# Nanobody design against a peptidoglycan-binding lysin domain

The target is a peptidoglycan-binding lysin domain protein from Bacillota, possibly a single domain of a larger protein.

Target sequence: MSMLSFRKFPFKHSVPCPSGIYWEVSPGDTLYLIAKKLNIPLKKLLAANPDVDPRNLQIGSKICIPKVD

Starting nanobody (VHH): QVQLVESGGGSVQAGGSLRLSCAASGKTDNILNMGWFRQAPGKEREGVAALSFSGGTPYYADSVKGRFTVSLDNAKNTVYLQMNSLKPEDTALYYCAAEVILRLPGGHRLYIIYWGQGTQVTVSA

The two are predicted to dock like this:
């Protein structure tokens, strides 16, 4: 797991996460549990991460944390 | 919290050079990497160059490889961007960025990106 979890520099993409805050996926994380731990609406978390497959969350990947209005 | 102050922007003719500086201050102990982004009018902000505070090979966007060099002065917490052979398409507002790690209870990790205000680079034909 760790040797396949190379940290991506945010500078490989043209547009970084608007909040600038990322959660690193740990074993056992789901987007639901991350949203619950951070007390944010799951819909907002999903919308902030349109390219992430909720059914195949990669350990070591970074999840953009949306701004809470 | 980390504060970033850019300097060194300006106007230059194509083929010229500029050197940008970005000084980090505040709680700098947990900075993992620093680098540069740019945004031209009508375009999305894009990554330009970055390096890790632990060392290693710097990252460069394909459009600037061989022309730009990023470097770090650890003692001053300052990152530099040497821009050579400048082209009109390099015209943009250049932003310094720093990635900081925040460790949470339960072994979870957050990464926070701090941004500078930006410094304008204008390259005329």
């Amino acid at each position: 797991m760790s040797m396949l979890s190379f940290r991506k520099f945010p500078f490989k993409h043209s547009v970084p996460c608007p909040s600038g805050i990322y959660w690193e996926v740990s074993p056992g994380d789901t987007l639901y549990l991350i949203a619950k731990k951070l007390n944010i609406p799951l819909k907002k978390l999903l919308a902030a991460n349109p390219d992430v497959d909720p059914r195949n969350l990669q350990i070591g990947s970074k999840i953009c944390i949306p701004k809470v209005d | 919290q980390v504060q970033l102050v850019e300097s060194g922007g300006g106007s230059v003719q194509a083929g010229g050079s500029l050197r940008l500086s970005c000084a980090a201050s505040g709680k700098t102990d947990n900075i993992l990497n620093m680098g540069w982004f740019r945004q031209a009018p009508g375009k999305e902000r894009e990554g330009v160059a970055a390096l890790s505070f632990s060392g290693g090979t710097p990252y460069y966007a394909d459009s600037v490889k061989g022309r730009f060099t990023v470097s770090l002065d650890n003692a001053k917490n300052t990152v530099y961007l040497q821009m050579n052979s400048l082209k009109p398409e390099d015209t943009a507002l250049y932003y310094c960025a720093a990635e900081v790690i925040l460790r949470l209870p339960g072994g979870h990790r957050l990464y926070i990106i701090y941004w500078g205000q930006g410094t304008q680079v204008t390259v005329s034909a």

The site includes a loop around target F9, P10 and F11, a strand from I21 to E24, and nearby K37 and K62. Initially, the binder's CDR3 runs along that strand, while F37, A50, Y59 and A97 surround target F11. Residues are numbered sequentially along each chain, without an antibody scheme.

All structures and outcomes here are model predictions, and experiments could show different effects on binding. Each candidate is built on the best design so far and compared with it.

## CDR3 along the target strand

The first candidate, L104K, I112Q and I113L, is disfavored by the calculation. In the starting binder, L104 grazes target W23, I112 rests on I21, and I113 lies against Y22 while its backbone hydrogen-bonds to G20. The new complex cannot be placed reliably. Putting polar groups beside hydrophobic W23 and I21 may be the cost.

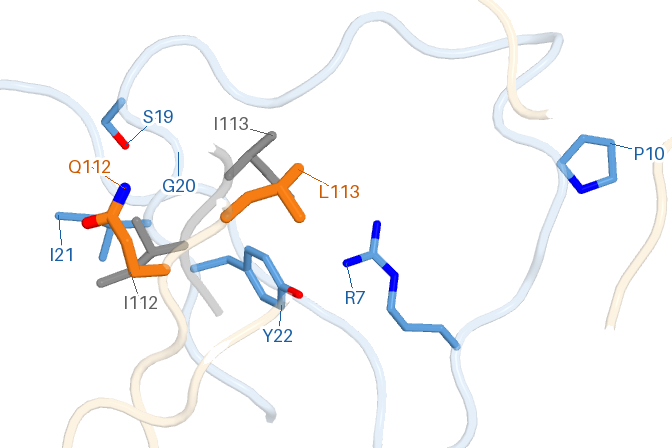
Binder I113L and I112Q near target G20, I21 and Y22, with old side chains gray, new ones orange and target residues blue. Only one of the repeated predictions is pictured each time, with dashes for its possible hydrogen bonds; the discussion ignores those that don't recur across predictions.

A50Y, R109F and I113T together are expected to reduce affinity sharply. Binder A50 originally touches target F11, and R109 forms a salt bridge and a backbone hydrogen bond with E24. No dependable arrangement emerges. Tyrosine might crowd F11, phenylalanine cannot pair with a charge, and threonine offers Y22 less hydrophobic surface, but these effects are not separated.

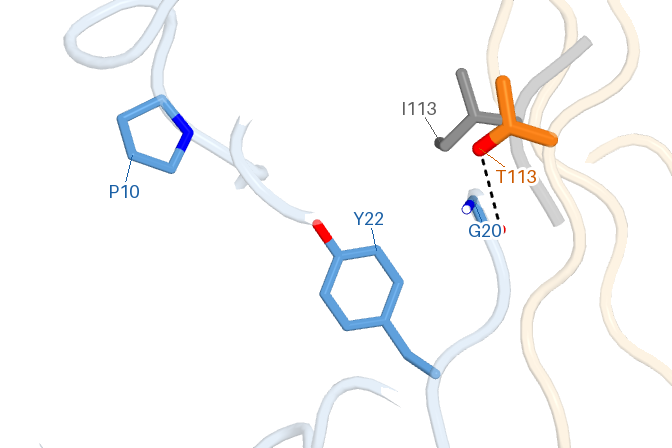
Binder I113T beside target P10, G20 and Y22.

The calculation also disfavors N33G, R109V and I113P. Proline has no amide hydrogen to donate, and the backbone bond from binder position 113 to target G20 disappears. G33 gives up the CDR1 contact with F9, and V109 keeps only backbone bonding and packing with E24. The binder shifts, and its E99 loses a salt bridge to target K62.

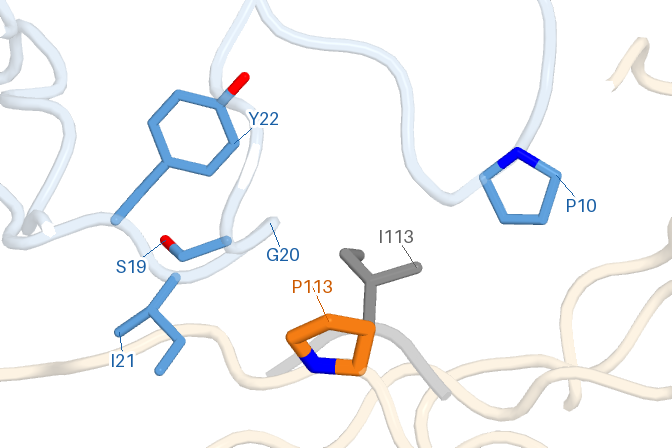
Binder I113P near target G20, I21 and Y22.

With S52Y, H108R and I113L, predicted affinity is essentially unchanged. In CDR2, Y52 reaches target P10, which serine did not steadily contact. Binder R108 trades histidine's hydrogen bond to K37 for a salt bridge with D29, but brings its positive charge close to K37. L113 keeps the G20 bond and adds F11 as the binder shifts. Gains and costs may cancel.

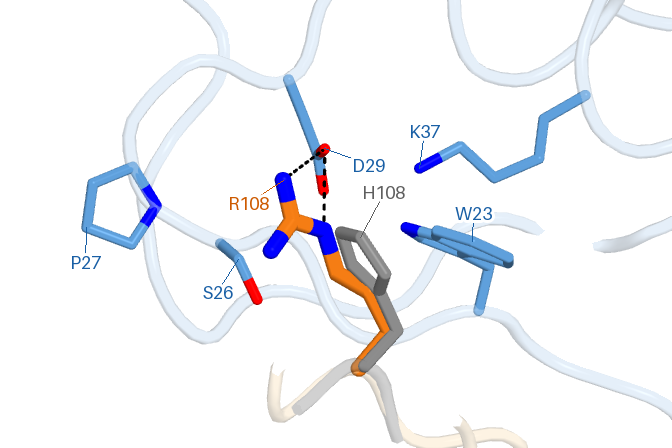
Binder H108R among target W23, S26, D29 and K37.

L104R, R109S and Y111I make no clear difference to the calculation. Binder R104 has no steady partner, S109 and I111 lose the salt bridge and side-chain hydrogen bond to target E24, and H108 lets go of K37. Backbone bonds to E24 and Y22 survive, and I111 nestles against Y22, E24 and K62. This suggests that backbone pairing does much of the work here.

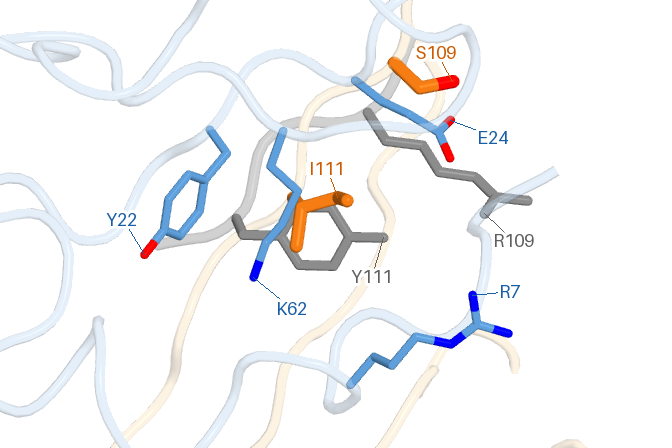
Binder Y111I and R109S near target Y22, E24 and K62.

The combination Y59I, Y111E and I113T is strongly disfavored by the calculation. It removes the binder rings that met target F11 and the E24–K62 pair, and the complex becomes too uncertain to read. A carboxylate at 111 could be repelled by E24, although the other replacements may contribute.

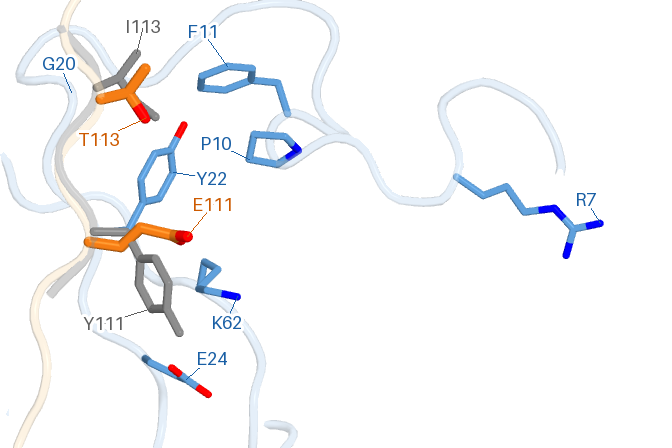
Binder Y111E and I113T near target F11, G20, Y22, E24 and K62.

S52T, R109I and I113V leave expected affinity about where it was. Binder T52 only brushes target P10, and I109 holds E24 without a salt bridge. V113 keeps the G20 backbone bond and touches F11 instead of Y22. Valine resembles threonine in shape, so its tolerance hints that nonpolar character matters at 113. The starting nanobody remains the best design so far.

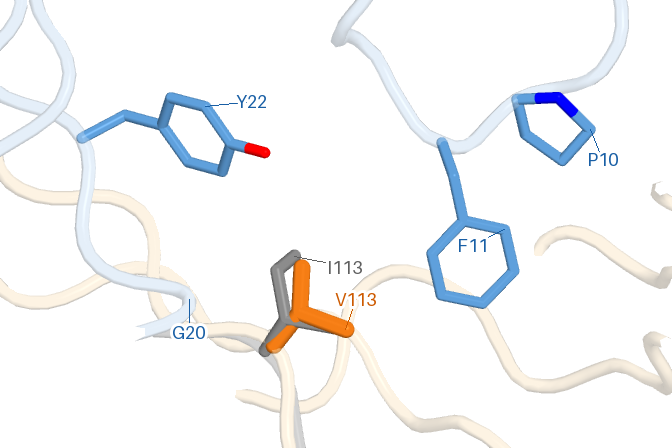
Binder I113V beside target F11, G20 and Y22.

## CDR2 at the target loop, and CDR3 beside it

S52H, Y59F and L110I are favored by the calculation, and all are carried forward. Binder H52 settles against target P10, while F59 lies along R7 to P10 where tyrosine had met F11. I110 keeps W23 but loses I21. Broader coverage of the loop by rings is a plausible source of the gain.

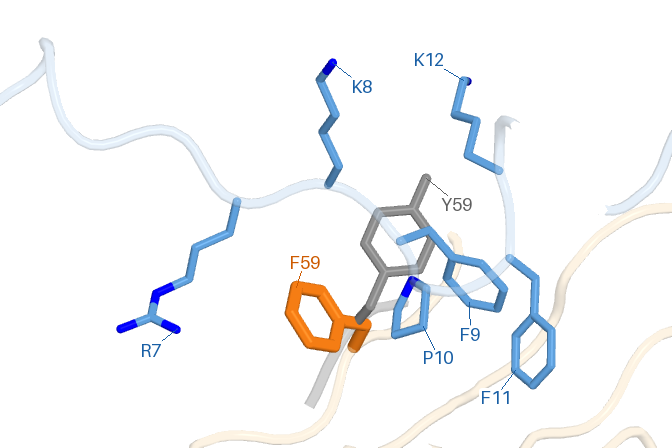
Binder Y59F along target R7 to K12.

Adding H52Y and Y111H is expected to enhance affinity, and both are kept. Binder Y52 still covers target P10, and flat aromatic faces generally suit proline. H111 no longer leans on E24, yet retains its hydrogen bond to it, the backbone bond to Y22 and contact with K62. The contacts change too little to explain the gain.

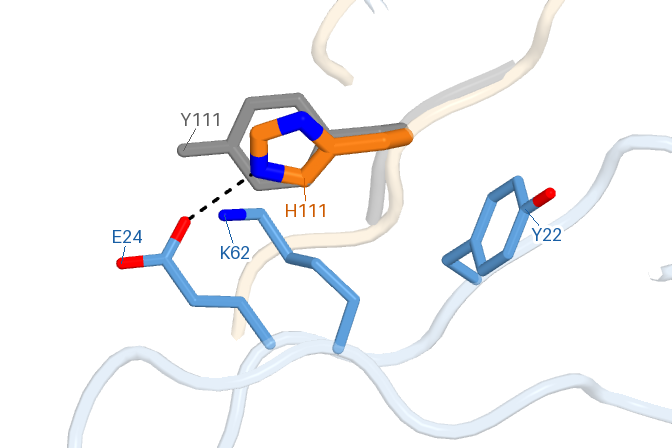
Binder Y111H with target Y22, E24 and K62.

A98S with I112L is expected to reduce affinity. Binder S98 skims target F11 as alanine did, and L112 still meets I21. The contacts offer no clear reason, though isoleucine's preference for an extended backbone may suit this stretch.

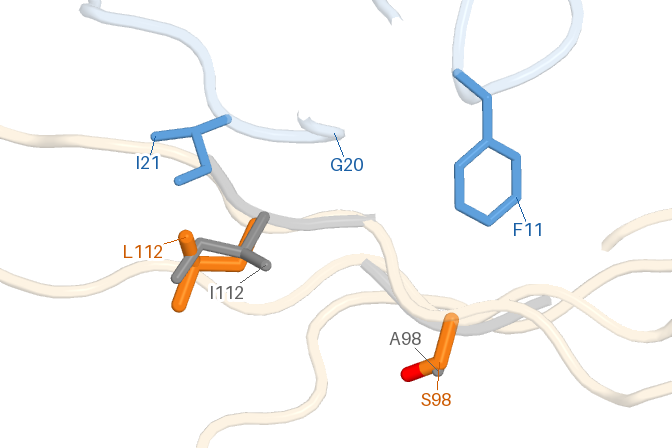
Binder I112L and A98S near target F11, G20 and I21.

The candidate carrying E99L, L104F and R109A is disfavored by the calculation. Binder F104 loses leucine's contact with target W23, while A109 preserves the backbone bond to E24. L99 keeps F11, both L99 and H111 reach H13, and A50 gains F11. Additional contacts evidently do not guarantee a better prediction.

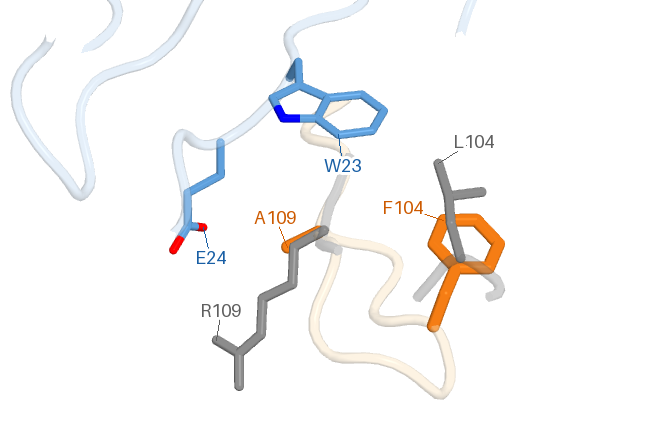
Binder R109A and L104F near target W23 and E24.

The calculation favors G55S, F59Y and I101L, which join the best design so far. Restored binder Y59 lies along target K8, F9 and P10, without R7. Elsewhere, A50 gains contact with F11 and H108 with K37. Neither S55 nor L101 steadily touches the target, so any contribution is probably indirect, perhaps through loop shape.

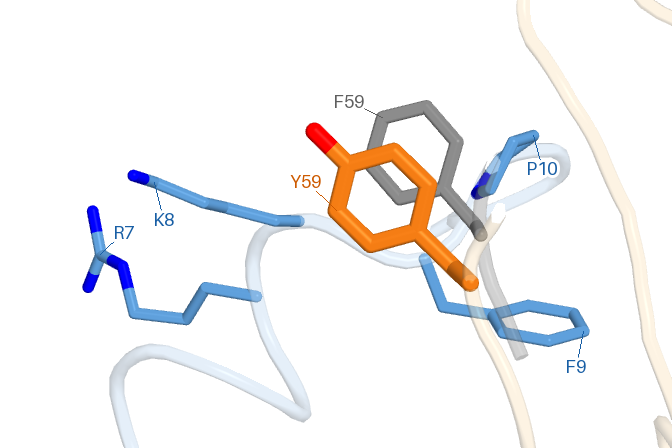
Binder F59Y beside target R7, K8, F9 and P10.

## Contacts around target P10, E24 and K37

Y52D, I110L and H111F are expected to reduce affinity. In the best design so far, binder Y52 covers target P10 and hydrogen-bonds to the K8 backbone, whereas the short aspartate does neither. F111 cannot hydrogen-bond to E24 through its ring, and H108 no longer rests against K37. These losses apparently outweigh new contacts from L110 to I21 and L104 to W23.

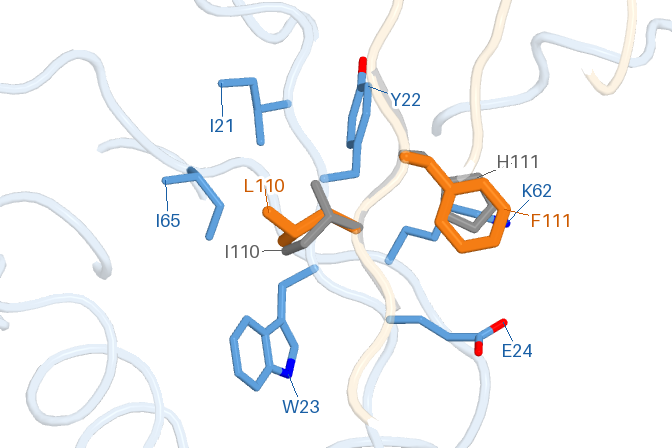
Binder H111F and I110L near target I21 to E24 and K62.

Y59D paired with H111W is disfavored by the calculation. Binder D59 touches target F6 and forms a salt bridge with R7, but abandons K8 to P10. The binder moves, drawing N33 off P10 and F11, and A50 off F11. Since W111 keeps the hydrogen bonds to Y22 and E24, lost loop coverage seems the likelier cause, though tryptophan's bulk could drive the movement.

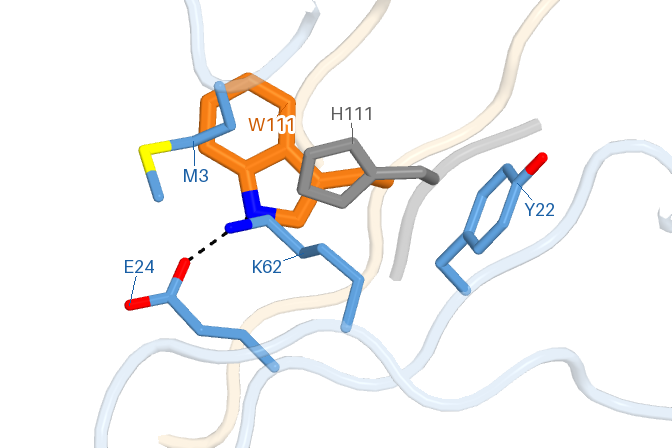
Binder H111W near target M3, Y22, E24 and K62.

A large drop in affinity is expected from H108V and H111I. Binder V108 still touches target W23 but loses both packing and hydrogen bonding with K37. I111 keeps the Y22 backbone bond but cannot make histidine's bond to E24. Isoleucine at 111 was tolerated earlier, which points toward V108 or the combination, although the surrounding design has since changed.

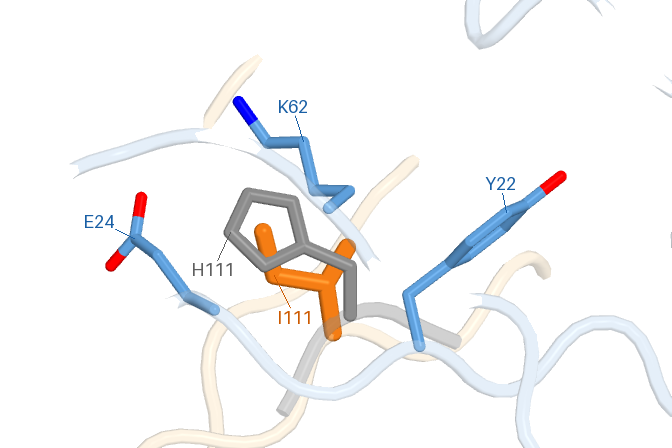
Binder H111I with target Y22, E24 and K62.

L51R and R109Y are also disfavored by the calculation. Binder R51 loses leucine's faint contact with target P10. Y109 keeps the backbone bond to E24 without the salt bridge, while L104 gains W23 and I110 gains I21. Earlier candidates tolerated losing that bridge, so it may not be the whole explanation.

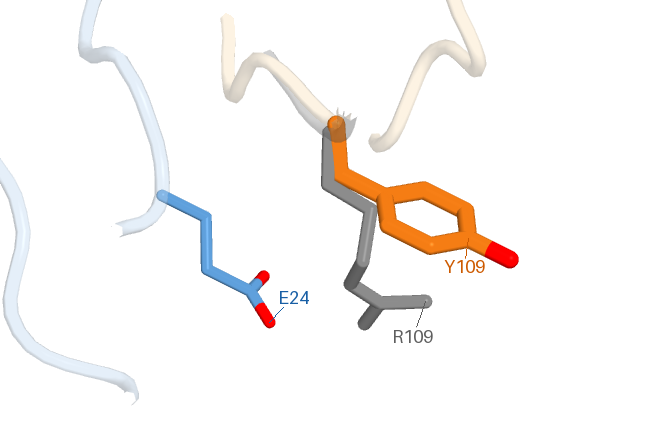
Binder R109Y beside target E24.

## Around target F11

N33D, A97M and L104I are neither favored nor disfavored by the calculation. Binder D33 moves from target P10 and F11 to F9, M97 likewise turns from F11 to F9, and A50 loses F11. I104 remains marginal at W23. Contact with F9 may compensate, and the replacements are not retained.

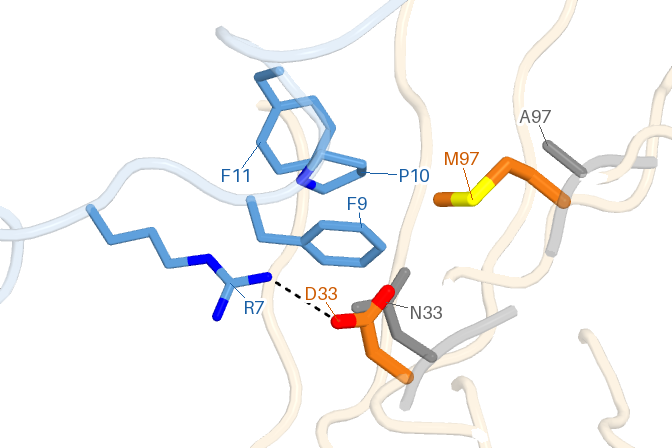
Binder N33D and A97M near target F9, P10 and F11.

Y52P with I113T is expected to reduce affinity. Binder P52 still touches target P10 but loses the hydrogen bond to K8. Where I113 met F11, H13 and Y22, threonine keeps only F11 and the backbone bond to G20. A smaller, more polar side chain probably fills this aromatic corner poorly.

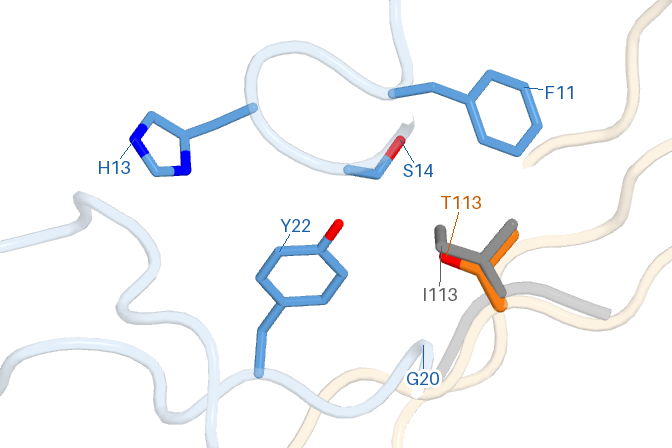
Binder I113T among target F11, H13, G20 and Y22.

The calculation disfavors E99N and I113S. The shorter binder N99 loses glutamate's contact with target F11 and its hydrogen bond to H13, while S113 retains only the G20 backbone bond. N33 and A50 leave F11, and Y59 leaves P10. New contacts from H111 to Y22 and W115 to P16 do not appear to make up for the loosened loop.

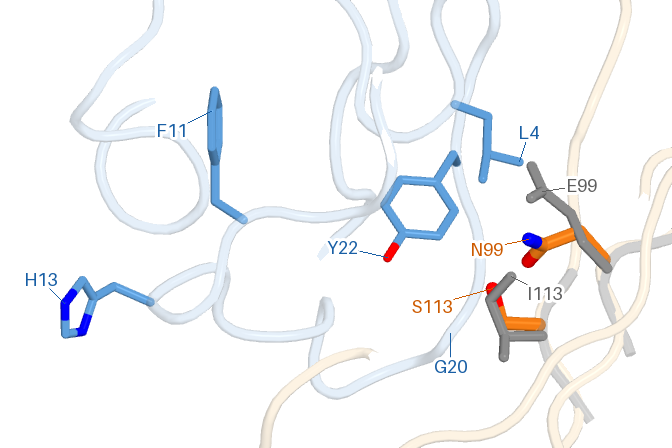
Binder I113S and E99N near target F11, H13, G20 and Y22.

## What the target wants from a binder

The best design overall carries S52Y, G55S, I101L, L110I and Y111H, with Y59 back to its original identity. It is strongly favored over the start by the calculation, and its interface is predicted with confidence.

Final nanobody: QVQLVESGGGSVQAGGSLRLSCAASGKTDNILNMGWFRQAPGKEREGVAALYFSSGTPYYADSVKGRFTVSLDNAKNTVYLQMNSLKPEDTALYYCAAEVLLRLPGGHRIHIIYWGQGTQVTVSA

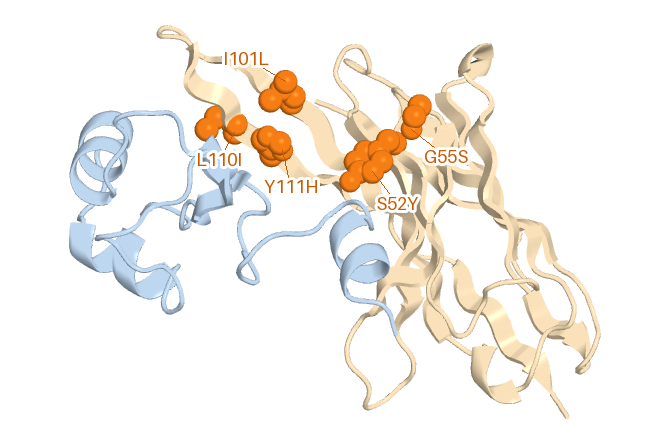
The final complex, with the target pale blue, the binder pale orange and side chains that differ from the start as orange spheres.

The predictions favor a binder that covers the target loop while pairing with the neighboring strand. At the loop, they favor aromatic rings at binder 52 and 59 against target K8 to P10, with Y52 also bonding to the K8 backbone. Binder N33, F37, A50 and A97 surround F11, and E99 is long enough to reach both F11 and H13.

Along the strand, backbone bonds from binder 109, 111 and 113 to target E24, Y22 and G20 underpin the modelled interface. The favored side chains are isoleucines at 110, 112 and 113, against W23, I21 and the F11–H13–Y22 corner, and histidines at 108 and 111, bonding to K37 and E24. Arginine suits 109, although its salt bridge appears dispensable in some combinations.

The predictions argue against proline or small polar residues at 113, aspartate at 52 or 59, glutamate at 111, and replacing both histidines with aliphatic residues. Because every candidate combines replacements, these preferences are inferences about individual positions.